Side-chain changes in a nanobody against D-lyxose ketol-isomerase

The binder covers a surface of D-lyxose ketol-isomerase, from an unclassified Planctomycetota organism, made of strands rich in aromatic residues, the adjoining loops and the end of the chain. The binder is a 119-residue nanobody, and both chains are numbered sequentially, without antibody numbering. All structures here are predictions, and the binding outcomes are computed from them rather than measured.

Target sequence: MKRKGIVRSNADFYAPDGTFNQDAAKKAYYDLMAYHGYPPYDSLKEVLWVLDFAVGRFTDVGMGGVFWLNEWVEPGNYGYLGHEIFLLPGQMIPEHWHLKHENIPPKMEGWHCRYGETILFAEGEVSPDAETIIPASELKFTTCRNVQRVLPGQVGKLGKPEAPHFQVAGPEGAIVSEYASYHSMDALRFRNPDIKLG

Starting nanobody: QVQLVESGGGLVQAGGSLRLSCAASGSNFSISNAGWYRQAPGKQRELVAAISSLDNTYYADSVKGRFTISRDNAKNTVYLQMNSLKPGDTAVYYCNLIGPVGAFFRSYWGQGTQVTVSS

Predicted complex (target, then binder):
């Protein structure tokens, strides 16, 4: 994939000792918002988070996000997630899935592309040239090869609960609204064993 | 880095009232869900009351009509107003928060505050 728009070197996101530079990452996402015309709500300064999944390859594997809400009605009656996803050009959320955890059902998910393009990878029929989209540095940790390109105004969805999936931003990045059931970190599993979430 | 500090427990006579407070730091409180659990000696911890980020509330049957949970997002604080207290309400009361620290939504617990209701 030939990246354009908000393009950065991986070195821009790390201190000389390898520490992930969250401020540099947040700045890149603010630049992405300006590039696409996404409104710079004042609340973003307080709620925007960034993650390199502890793999040290932020330009290939990383994301920015905002949890607008992760609503729970009562014990045993879990509700819904409002989530915004920010991806730099060609940036990938690594392959993952969500299990049942205690009485929290497996996460259901839908992705509304607002700006740019998000490329969804799922189980199913192998799409032509699927591997050329995946960053080479994460390719060996992926199994999904069914591709759905989601353009602005379109919605992708998880085909069934617990299914492995991932997404890769198109050449100009992506800003995606996620509509989902309740999010449990304890339910989350990654294909790449090197990933750490804290 | 999430810290939950309970206060307002103590000794009270049956029929009396107490107001518990739980001050939170290190989480985005406005999108967090909060609750109060209690544990009496020799018993399992039980949910007493919960309040969602949208102010939806839940109460255990044993406290319905007597206890009121509320929140103040400006102070990052959740409250439990306990009225018409009974000796059976004697327990350690724990604040619970389920909320984000960065990318992570997790459950956090306070150290607890003792409530003792004498007859």
């Amino acid at each position: 994939m030939k990246r354009k728009g908000i393009v950065r070197s991986n070195a821009d996101f790390y201190a000389p000792d390898g520490t992930f530079n969250q401020d540099a990452a947040k700045k890149a996402y603010y630049d992405l918002m300006a590039y696409h015309g996404y409104p710079p709500y004042d609340s973003l300064k307080e709620v925007l988070w960034v993650l390199d999944f502890a793999v040290g390859r932020f330009t290939d594997v990383g994301m920015g996000g905002v949890f607008w809400l992760n609503e729970w009605v009562e014990p045993g009656n879990y509700g819904y997630l409002g989530h915004e996803i920010f991806l730099l050009p060609g940036q990938m959320i690594p392959e993952h899935w969500h299990l049942k955890h205690e009485n929290i059902p497996p996460k259901m998910e839908g992705w509304h592309c607002r700006y740019g393009e998000t490329i969804l990878f799922a189980e199913g029929e192998v799409s032509p040239d699927a591997e050329t989209i995946i960053p080479a540095s994460e390719l060996k940790f992926t199994t999904c090869r069914n591709v759905q390109r989601v353009l602005p105004g379109q919605v992708g969805k998880l085909g069934k609960p617990e299914a492995p999936h991932f997404q890769v931003a198109g050449p100009e990045g992506a800003i995606v609204s996620e509509y989902a059931s309740y999010h449990s970190m304890d339910a989350l599993r990654f294909r790449n064993p090197d990933i750490k979430l804290g | 880095q999430v810290q939950l500090v309970e206060s307002g427990g103590g000794l009270v006579q049956a029929g009396g009232s107490l107001r518990l407070s739980c001050a939170a730091s290190g989480s985005n409180f406005s999108i967090s869900n909060a609750g109060w659990y209690r544990q009496a000696p020799g018993k399992q911890r039980e949910l007493v009351a919960a309040i969602s980020s949208l102010d939806n509330t839940y109460y255990a049957d044993s406290v319905k009509g007597r206890f009121t949970i509320s929140r103040d997002n400006a102070k990052n604080t959740v409250y439990l107003q306990m009225n018409s207290l009974k000796p059976g309400d004697t327990a350690v009361y724990y604040c619970n928060l389920i909320g984000p620290v960065g990318a992570f939504f997790r459950s956090y617990w306070g150290q607890g505050t003792q409530v003792t209701v004498s007859s």

At the start, binder S52, S53 and L54 in CDR2 hydrogen-bond to target E71, while binder Y58 rests on target E74 and P75. In CDR1, I31 lies against target F67, and N33 bonds to the target's N70 backbone. CDR3 residues A103 to F105 meet target W49, L51, F67, N70, H183, M185, L197 and G198. Each trial alters the baseline, the best design so far, and every change names a binder residue.

Trial 1. Predicted affinity after S52D+F105Y falls far below that of the baseline. Binder S52 donates a hydrogen bond to target E71, and F105 sits against target F67, N70 and H183. The variant has no reliable pose. Aspartate may repel E71, and the tyrosine hydroxyl may fit poorly among the rings, but the two effects cannot be separated.

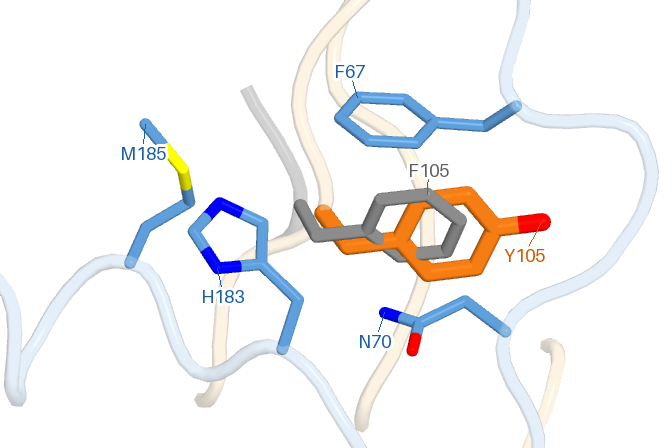
F105Y beside target F67, N70, H183 and M185, with the old side chain in gray, the new one in orange and target residues in blue. The close-ups each come from a single predicted structure, whose polar contacts are dashed; the text follows the consensus of the predictions, so the two can differ.

Trial 2. The D55G+F104V variant is predicted to bind better, and it becomes the baseline. In CDR3, F104 contacts target L51, M185, L197 and G198, whereas the smaller valine keeps only M185 and L197. Position 55 in CDR2 has no persistent contact in either form. The contacts do not explain the gain, which could come from easier CDR3 packing, a more flexible CDR2 or the loss of a negative charge.

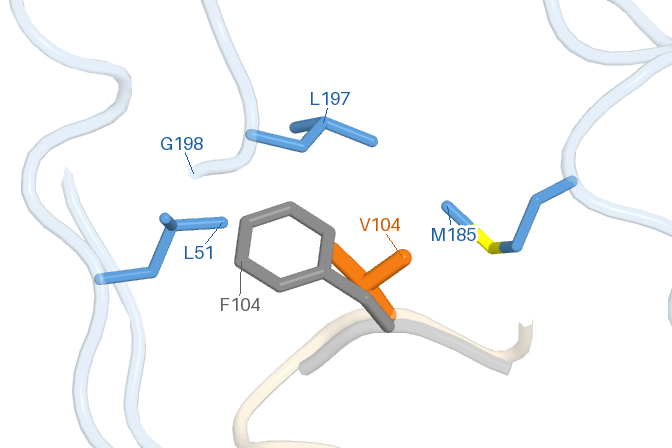
F104V with target L51, M185, L197 and G198.

Trial 3. With G102L+A103F, the complex is expected to form less readily. Binder G102 only grazes target W49 and F67, and A103 rests on W49. The new leucine bonds to W49 through its backbone, and the phenylalanine reaches into a hydrophobic region including target L51, F53, M63, L188 and F190. Binder V104, however, trades target L197 for H183. The added bulk may displace CDR3 enough to outweigh the extra packing.

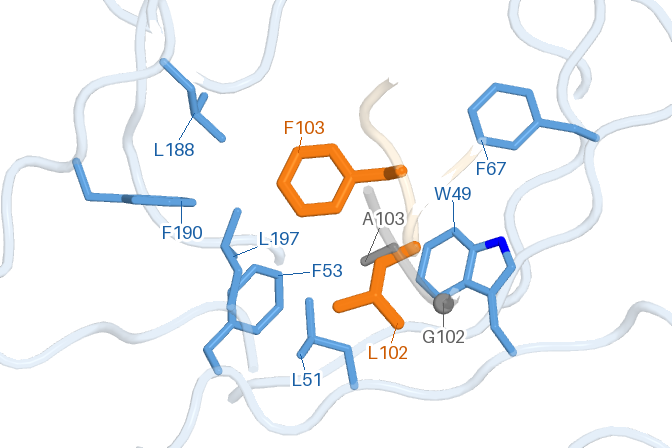
G102L+A103F with target W49, L51, F53, F67, L188, F190 and L197, the old binder overlaid on the new pose.

Trial 4. G102W is strongly detrimental to predicted binding. With tryptophan replacing the glycine that skims target W49 and F67, no dependable pose emerges. Because this change is made alone, the loss belongs to position 102. The large ring probably lacks room, or the loop needs a backbone shape that glycine adopts most easily.

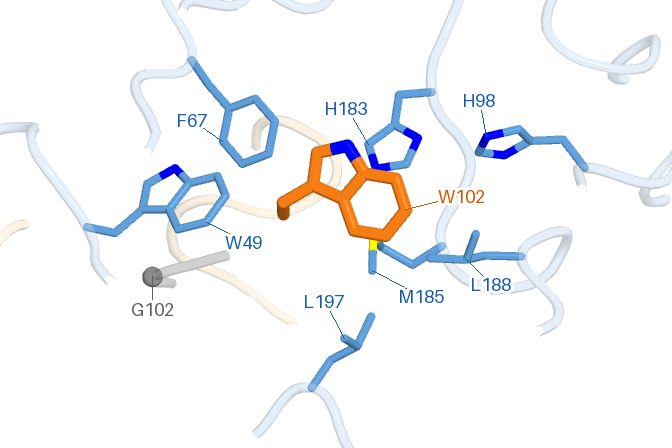
G102W overlaid on the baseline pose, near target W49, F67, H183 and L197.

Trial 5. Computed affinity after A50P+Y58F stays about level with the baseline, which is retained. Phenylalanine at binder position 58 covers target E74 and P75 as tyrosine does, suggesting that the hydroxyl contributes little. Position 50, also in CDR2, remains at the fringe of that target loop as either alanine or proline. Binder F105 picks up contact with target H183 without evident benefit.

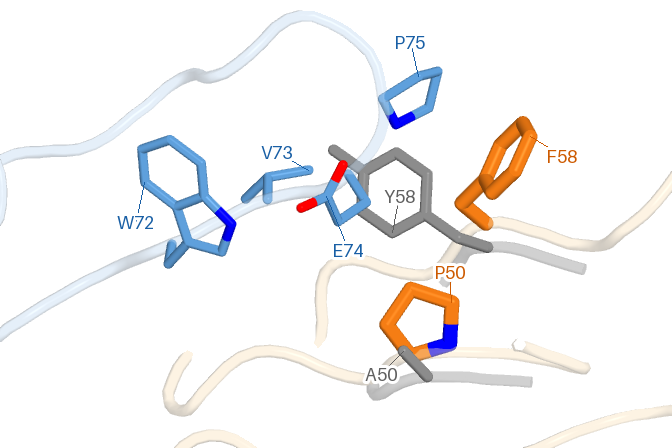
A50P+Y58F with target W72, V73, E74 and P75.

Trial 6. For L54S+R106P, the modelled interface binds far worse. Binder L54 lies against target E71 and bonds to it through the backbone, while R106 in CDR3 only brushes target G198 in this baseline. The variant cannot be placed with confidence. Serine offers less nonpolar surface and proline constrains the CDR3 backbone, so either could be responsible.

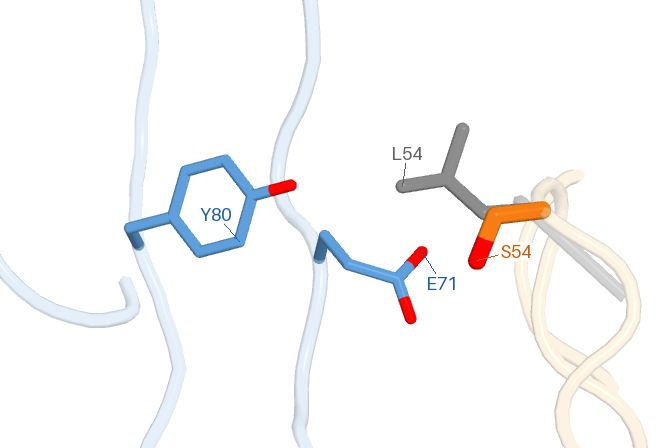
L54S overlaid on the baseline pose, beside target E71 and Y80.

Trial 7. If the binder carries A103L+V104K, its complex is predicted to form much less readily. In the baseline, A103 meets target W49 and V104 meets target M185 and L197, but the variant finds no reliable pose. A charged lysine is a poor match for methionine and leucine, although crowding by the new leucine at 103 may also contribute.

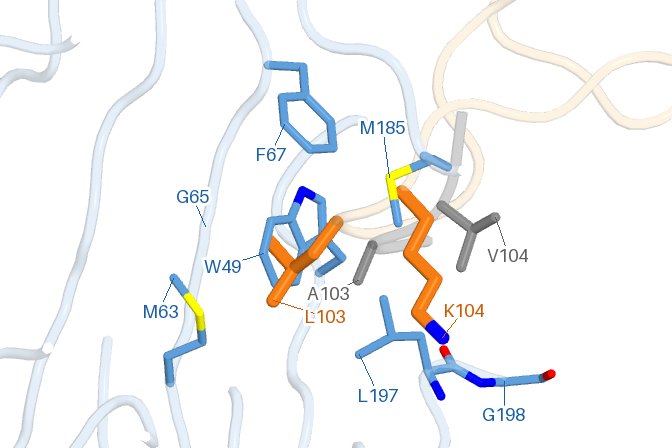
A103L+V104K overlaid on the baseline pose, near target W49, F67, M185 and L197.

Trial 8. For predicted binding, Y58S+A103L is detrimental. Binder L103 extends its contacts beyond target W49 to L51, F67 and L197, while S58 loses hold of target E74 and P75. The pose shifts: binder N28 reaches target V47, but the hydrogen bonds from binder N33 to target N70 and from binder L54 to target E71 disappear. Since L103 permits a pose here, lysine is the likelier source of the larger loss in trial 7.

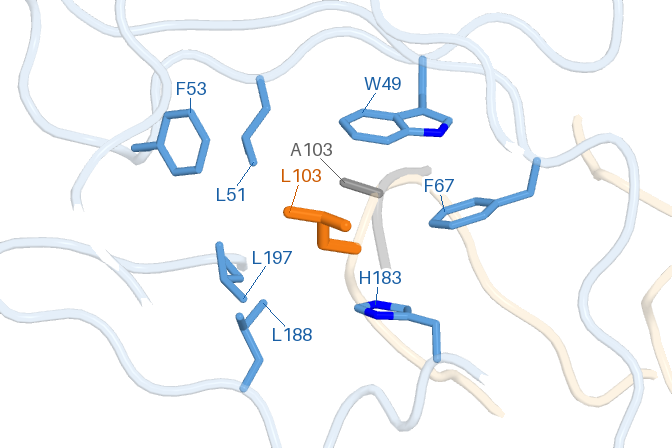
A103L with target W49, L51, F53, F67 and L197.

Trial 9. Expected affinity after P100F drops below that of the baseline. The CDR3 proline scarcely reaches target F67, whereas phenylalanine lies against F67, N70 and H183. Binder F105 loses F67 and instead meets target Y182, and the backbone bond from binder L54 to target E71 is lost. The new ring appears to compete with F105 for the same site, and the loop may also miss proline's rigidity.

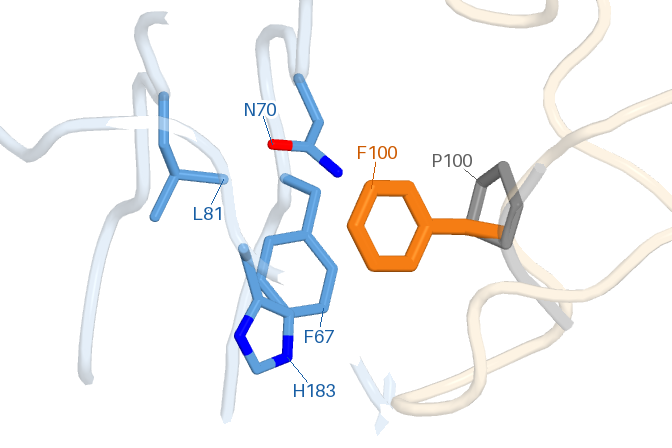
P100F with target F67, N70, L81 and H183.

Trial 10. The N56R variant binds better in the prediction and becomes the baseline. The CDR2 asparagine makes only glancing contact with target E71 and W72. Arginine forms a salt bridge with E71, lies along V73 and hydrogen-bonds to the Y78 backbone, while binder N33 gains a bond to the target's W72 backbone. The gain belongs to this single change, and probably reflects arginine's reach and its positive charge beside the glutamate.

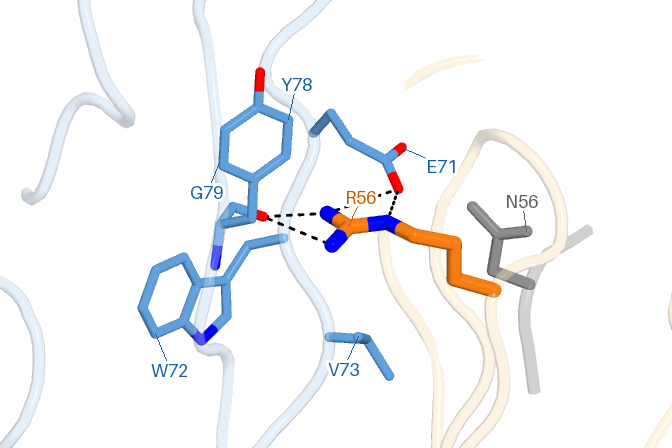
N56R with target E71, W72, V73, Y78 and G79.

Trial 11. With I31L+N33S, the complex is expected to form far less readily. Leucine at 31 keeps target F67 and exchanges L69 for W68, a modest difference. Serine at 33 loses both of asparagine's bonds to the target backbone, at N70 and W72, and hardly reaches W72 at all. The salt bridge from binder R56 to target E71 also disappears. The shorter side chain at 33 is the likelier cause, though it is not tested alone.

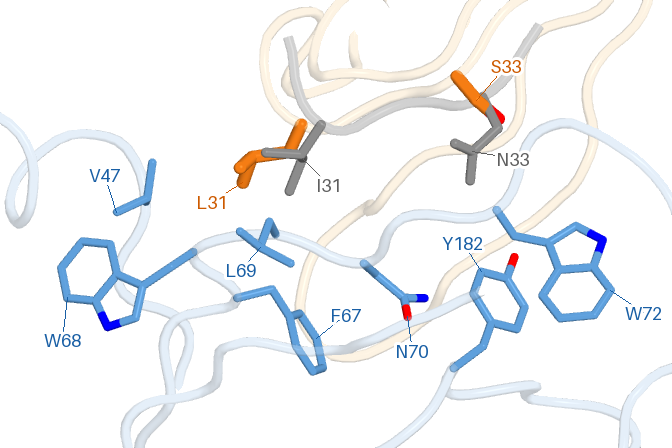
I31L+N33S with target F67, W68, L69, N70 and W72.

Trial 12. S53Y+A103V is highly detrimental to computed binding. Binder S53 bonds to target E71 through both backbone and side chain, and A103 sits on target W49. No trustworthy pose remains after the changes. A rigid ring at 53 may crowd the strand carrying E71, and branched valine may fit badly against W49, but the trial does not distinguish them.

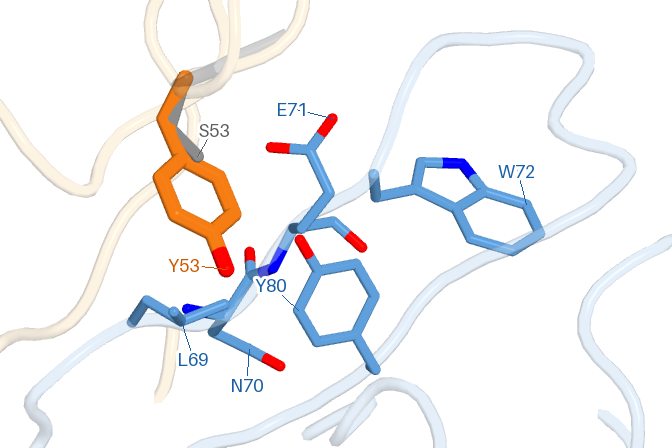
S53Y overlaid on the baseline pose, near target L69, N70, E71, W72 and Y80.

Trial 13. Predicted affinity after S53Q+Y58N rises above that of the baseline, and both changes are carried forward. Binder Q53 gives up serine's side-chain bond to target E71 but keeps the backbone one, adds bonds to the W68 and N70 backbone, and rests on L69. Binder N58 retains tyrosine's contacts with target E74 and P75, adds V73 and bonds to the E74 backbone. Both amides seem well suited to exposed target backbone, and neither can be credited separately.

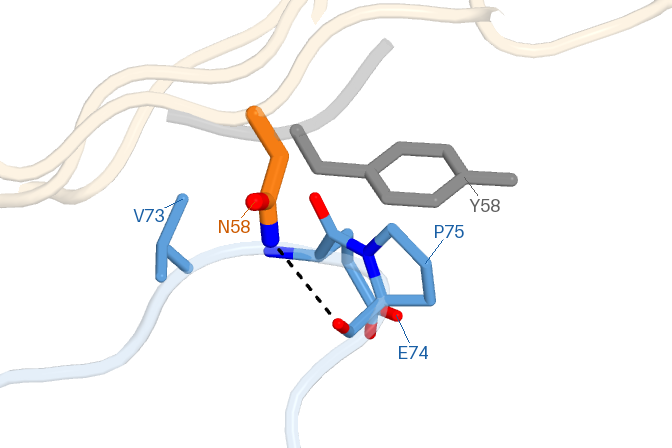
Y58N with target V73, E74 and P75.

Trial 14. The I31R+T57I variant is predicted to bind about as well as the baseline, which stays in place. Arginine at 31 trades isoleucine's packing on target F67 and W68 for contact with V47 and a bond to the W68 backbone. Position 57 only skirts target V73 in either form. CDR3 gains contacts with target L51 and M185 while CDR2 loses some with L69, E71 and V73, so the effects may cancel.

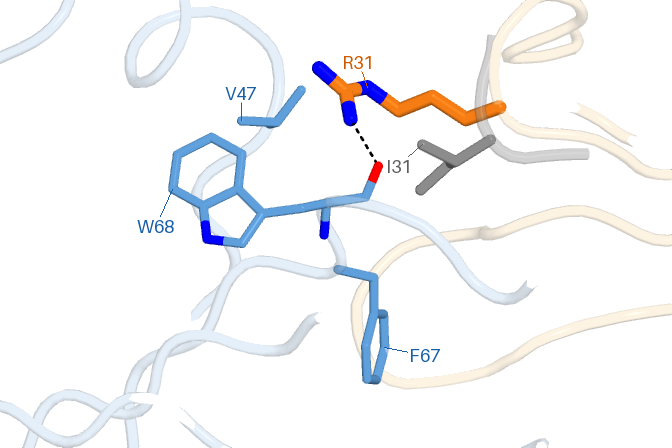
I31R with target V47, F67 and W68.

Trial 15. If the binder undergoes A50I+L54K, its modelled complex forms far less readily. Binder A50 now sits against target E74, and L54 nestles among target L69, E71 and Y80. The variant yields no reliable pose. Lysine could in principle pair with E71, but it may suit the nonpolar neighbours poorly, and isoleucine may be too bulky at 50.

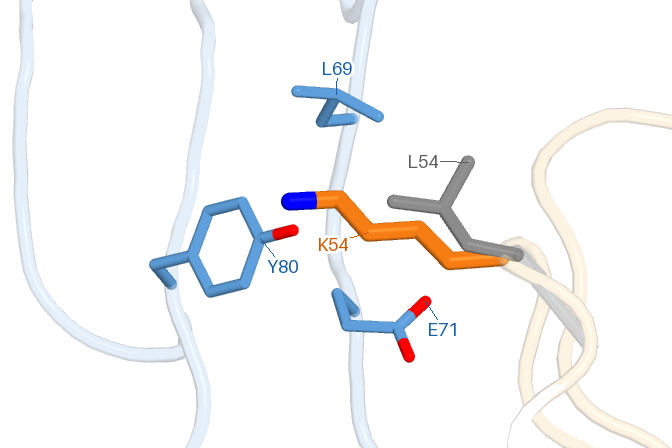
L54K overlaid on the baseline pose, beside target L69, E71 and Y80.

Trial 16. For predicted binding, S30R+I51L is roughly neutral, and the baseline is kept. Position 30 in CDR1 makes no lasting contact as serine or arginine, and position 51 in CDR2 only brushes target V73 as either residue. Binder L54 loses contact with target L69 at no clear cost. Both changed positions appear peripheral to the interface.

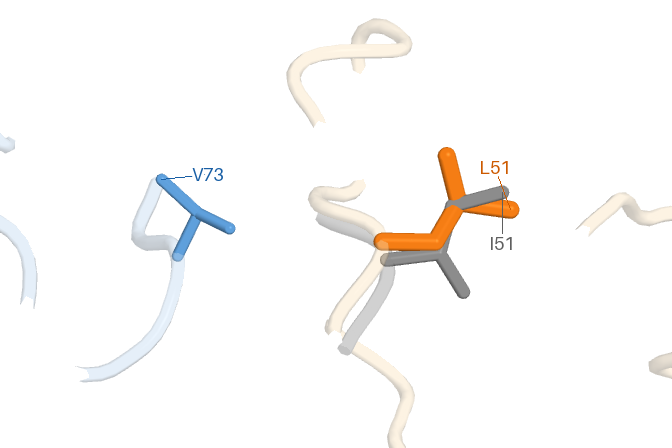
I51L beside target V73.

Trial 17. Computed affinity after N33V+N58D lies far below that of the baseline. Binder N33 bonds to the target backbone at N70 and W72, and N58 does so at E74. The variant has no dependable pose. Valine's side chain cannot hydrogen-bond, and aspartate replaces a donor with a negative charge beside E74, so either change could account for the loss.

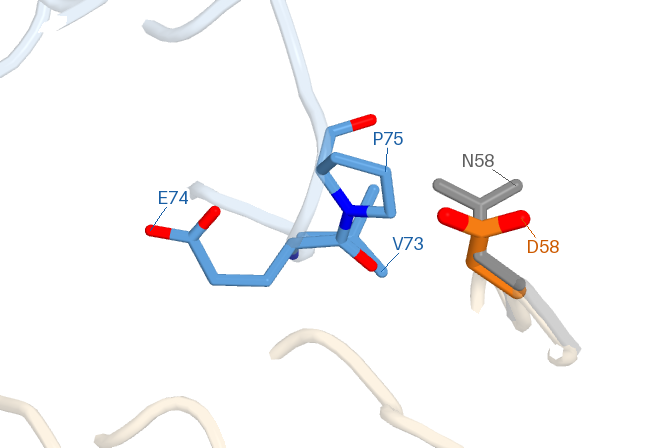
N58D overlaid on the baseline pose, beside target V73, E74 and P75.

The best design is that of trial 13, carrying S53Q+D55G+N56R+Y58N+F104V. It is predicted to bind far better than the starting nanobody, with a confidently modelled interface.

Final nanobody: QVQLVESGGGLVQAGGSLRLSCAASGSNFSISNAGWYRQAPGKQRELVAAISQLGRTNYADSVKGRFTISRDNAKNTVYLQMNSLKPGDTAVYYCNLIGPVGAVFRSYWGQGTQVTVSS

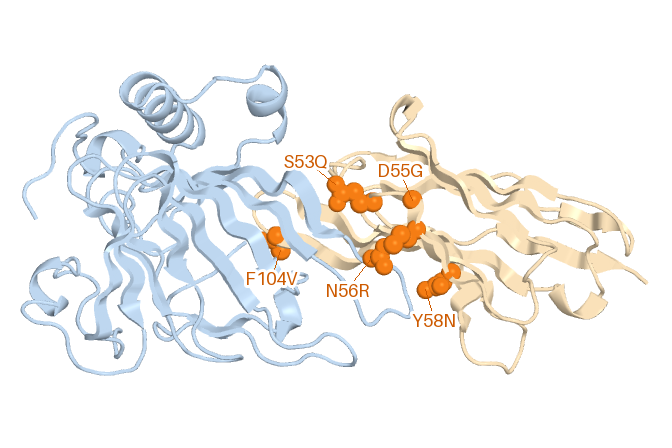
The final complex, with the target in pale blue, the binder in pale orange and side chains that differ from the start as orange spheres.

Against this target, the predictions favor a polar grip on the stretch from W68 to P75. Target E71 is central, accepting a hydrogen bond from binder S52, forming a salt bridge with R56 and lying against L54. Amide side chains at binder positions 33, 53 and 58 bond to the surrounding target backbone. Of the retained changes, only N56R is shown to help on its own.

On the neighbouring hydrophobic surface, the predictions favor modest nonpolar side chains in CDR3: alanine at 103 against target W49 and valine at 104 against M185 and L197. Phenylalanine at 105 covers target F67, N70 and H183, with P100 and G102 left as they are. Binder positions 30, 31, 51 and 57 appear more tolerant.

The clearest things to avoid are large rings at 100 and 102, each of which lowers predicted binding alone. Paired changes also argue against extra bulk at 50 or 103, a ring at 53, aspartate near target E71 or E74, lysine at 104, and replacing N33 or L54. Added CDR3 packing brings no predicted gain when it unsettles the contacts already in place.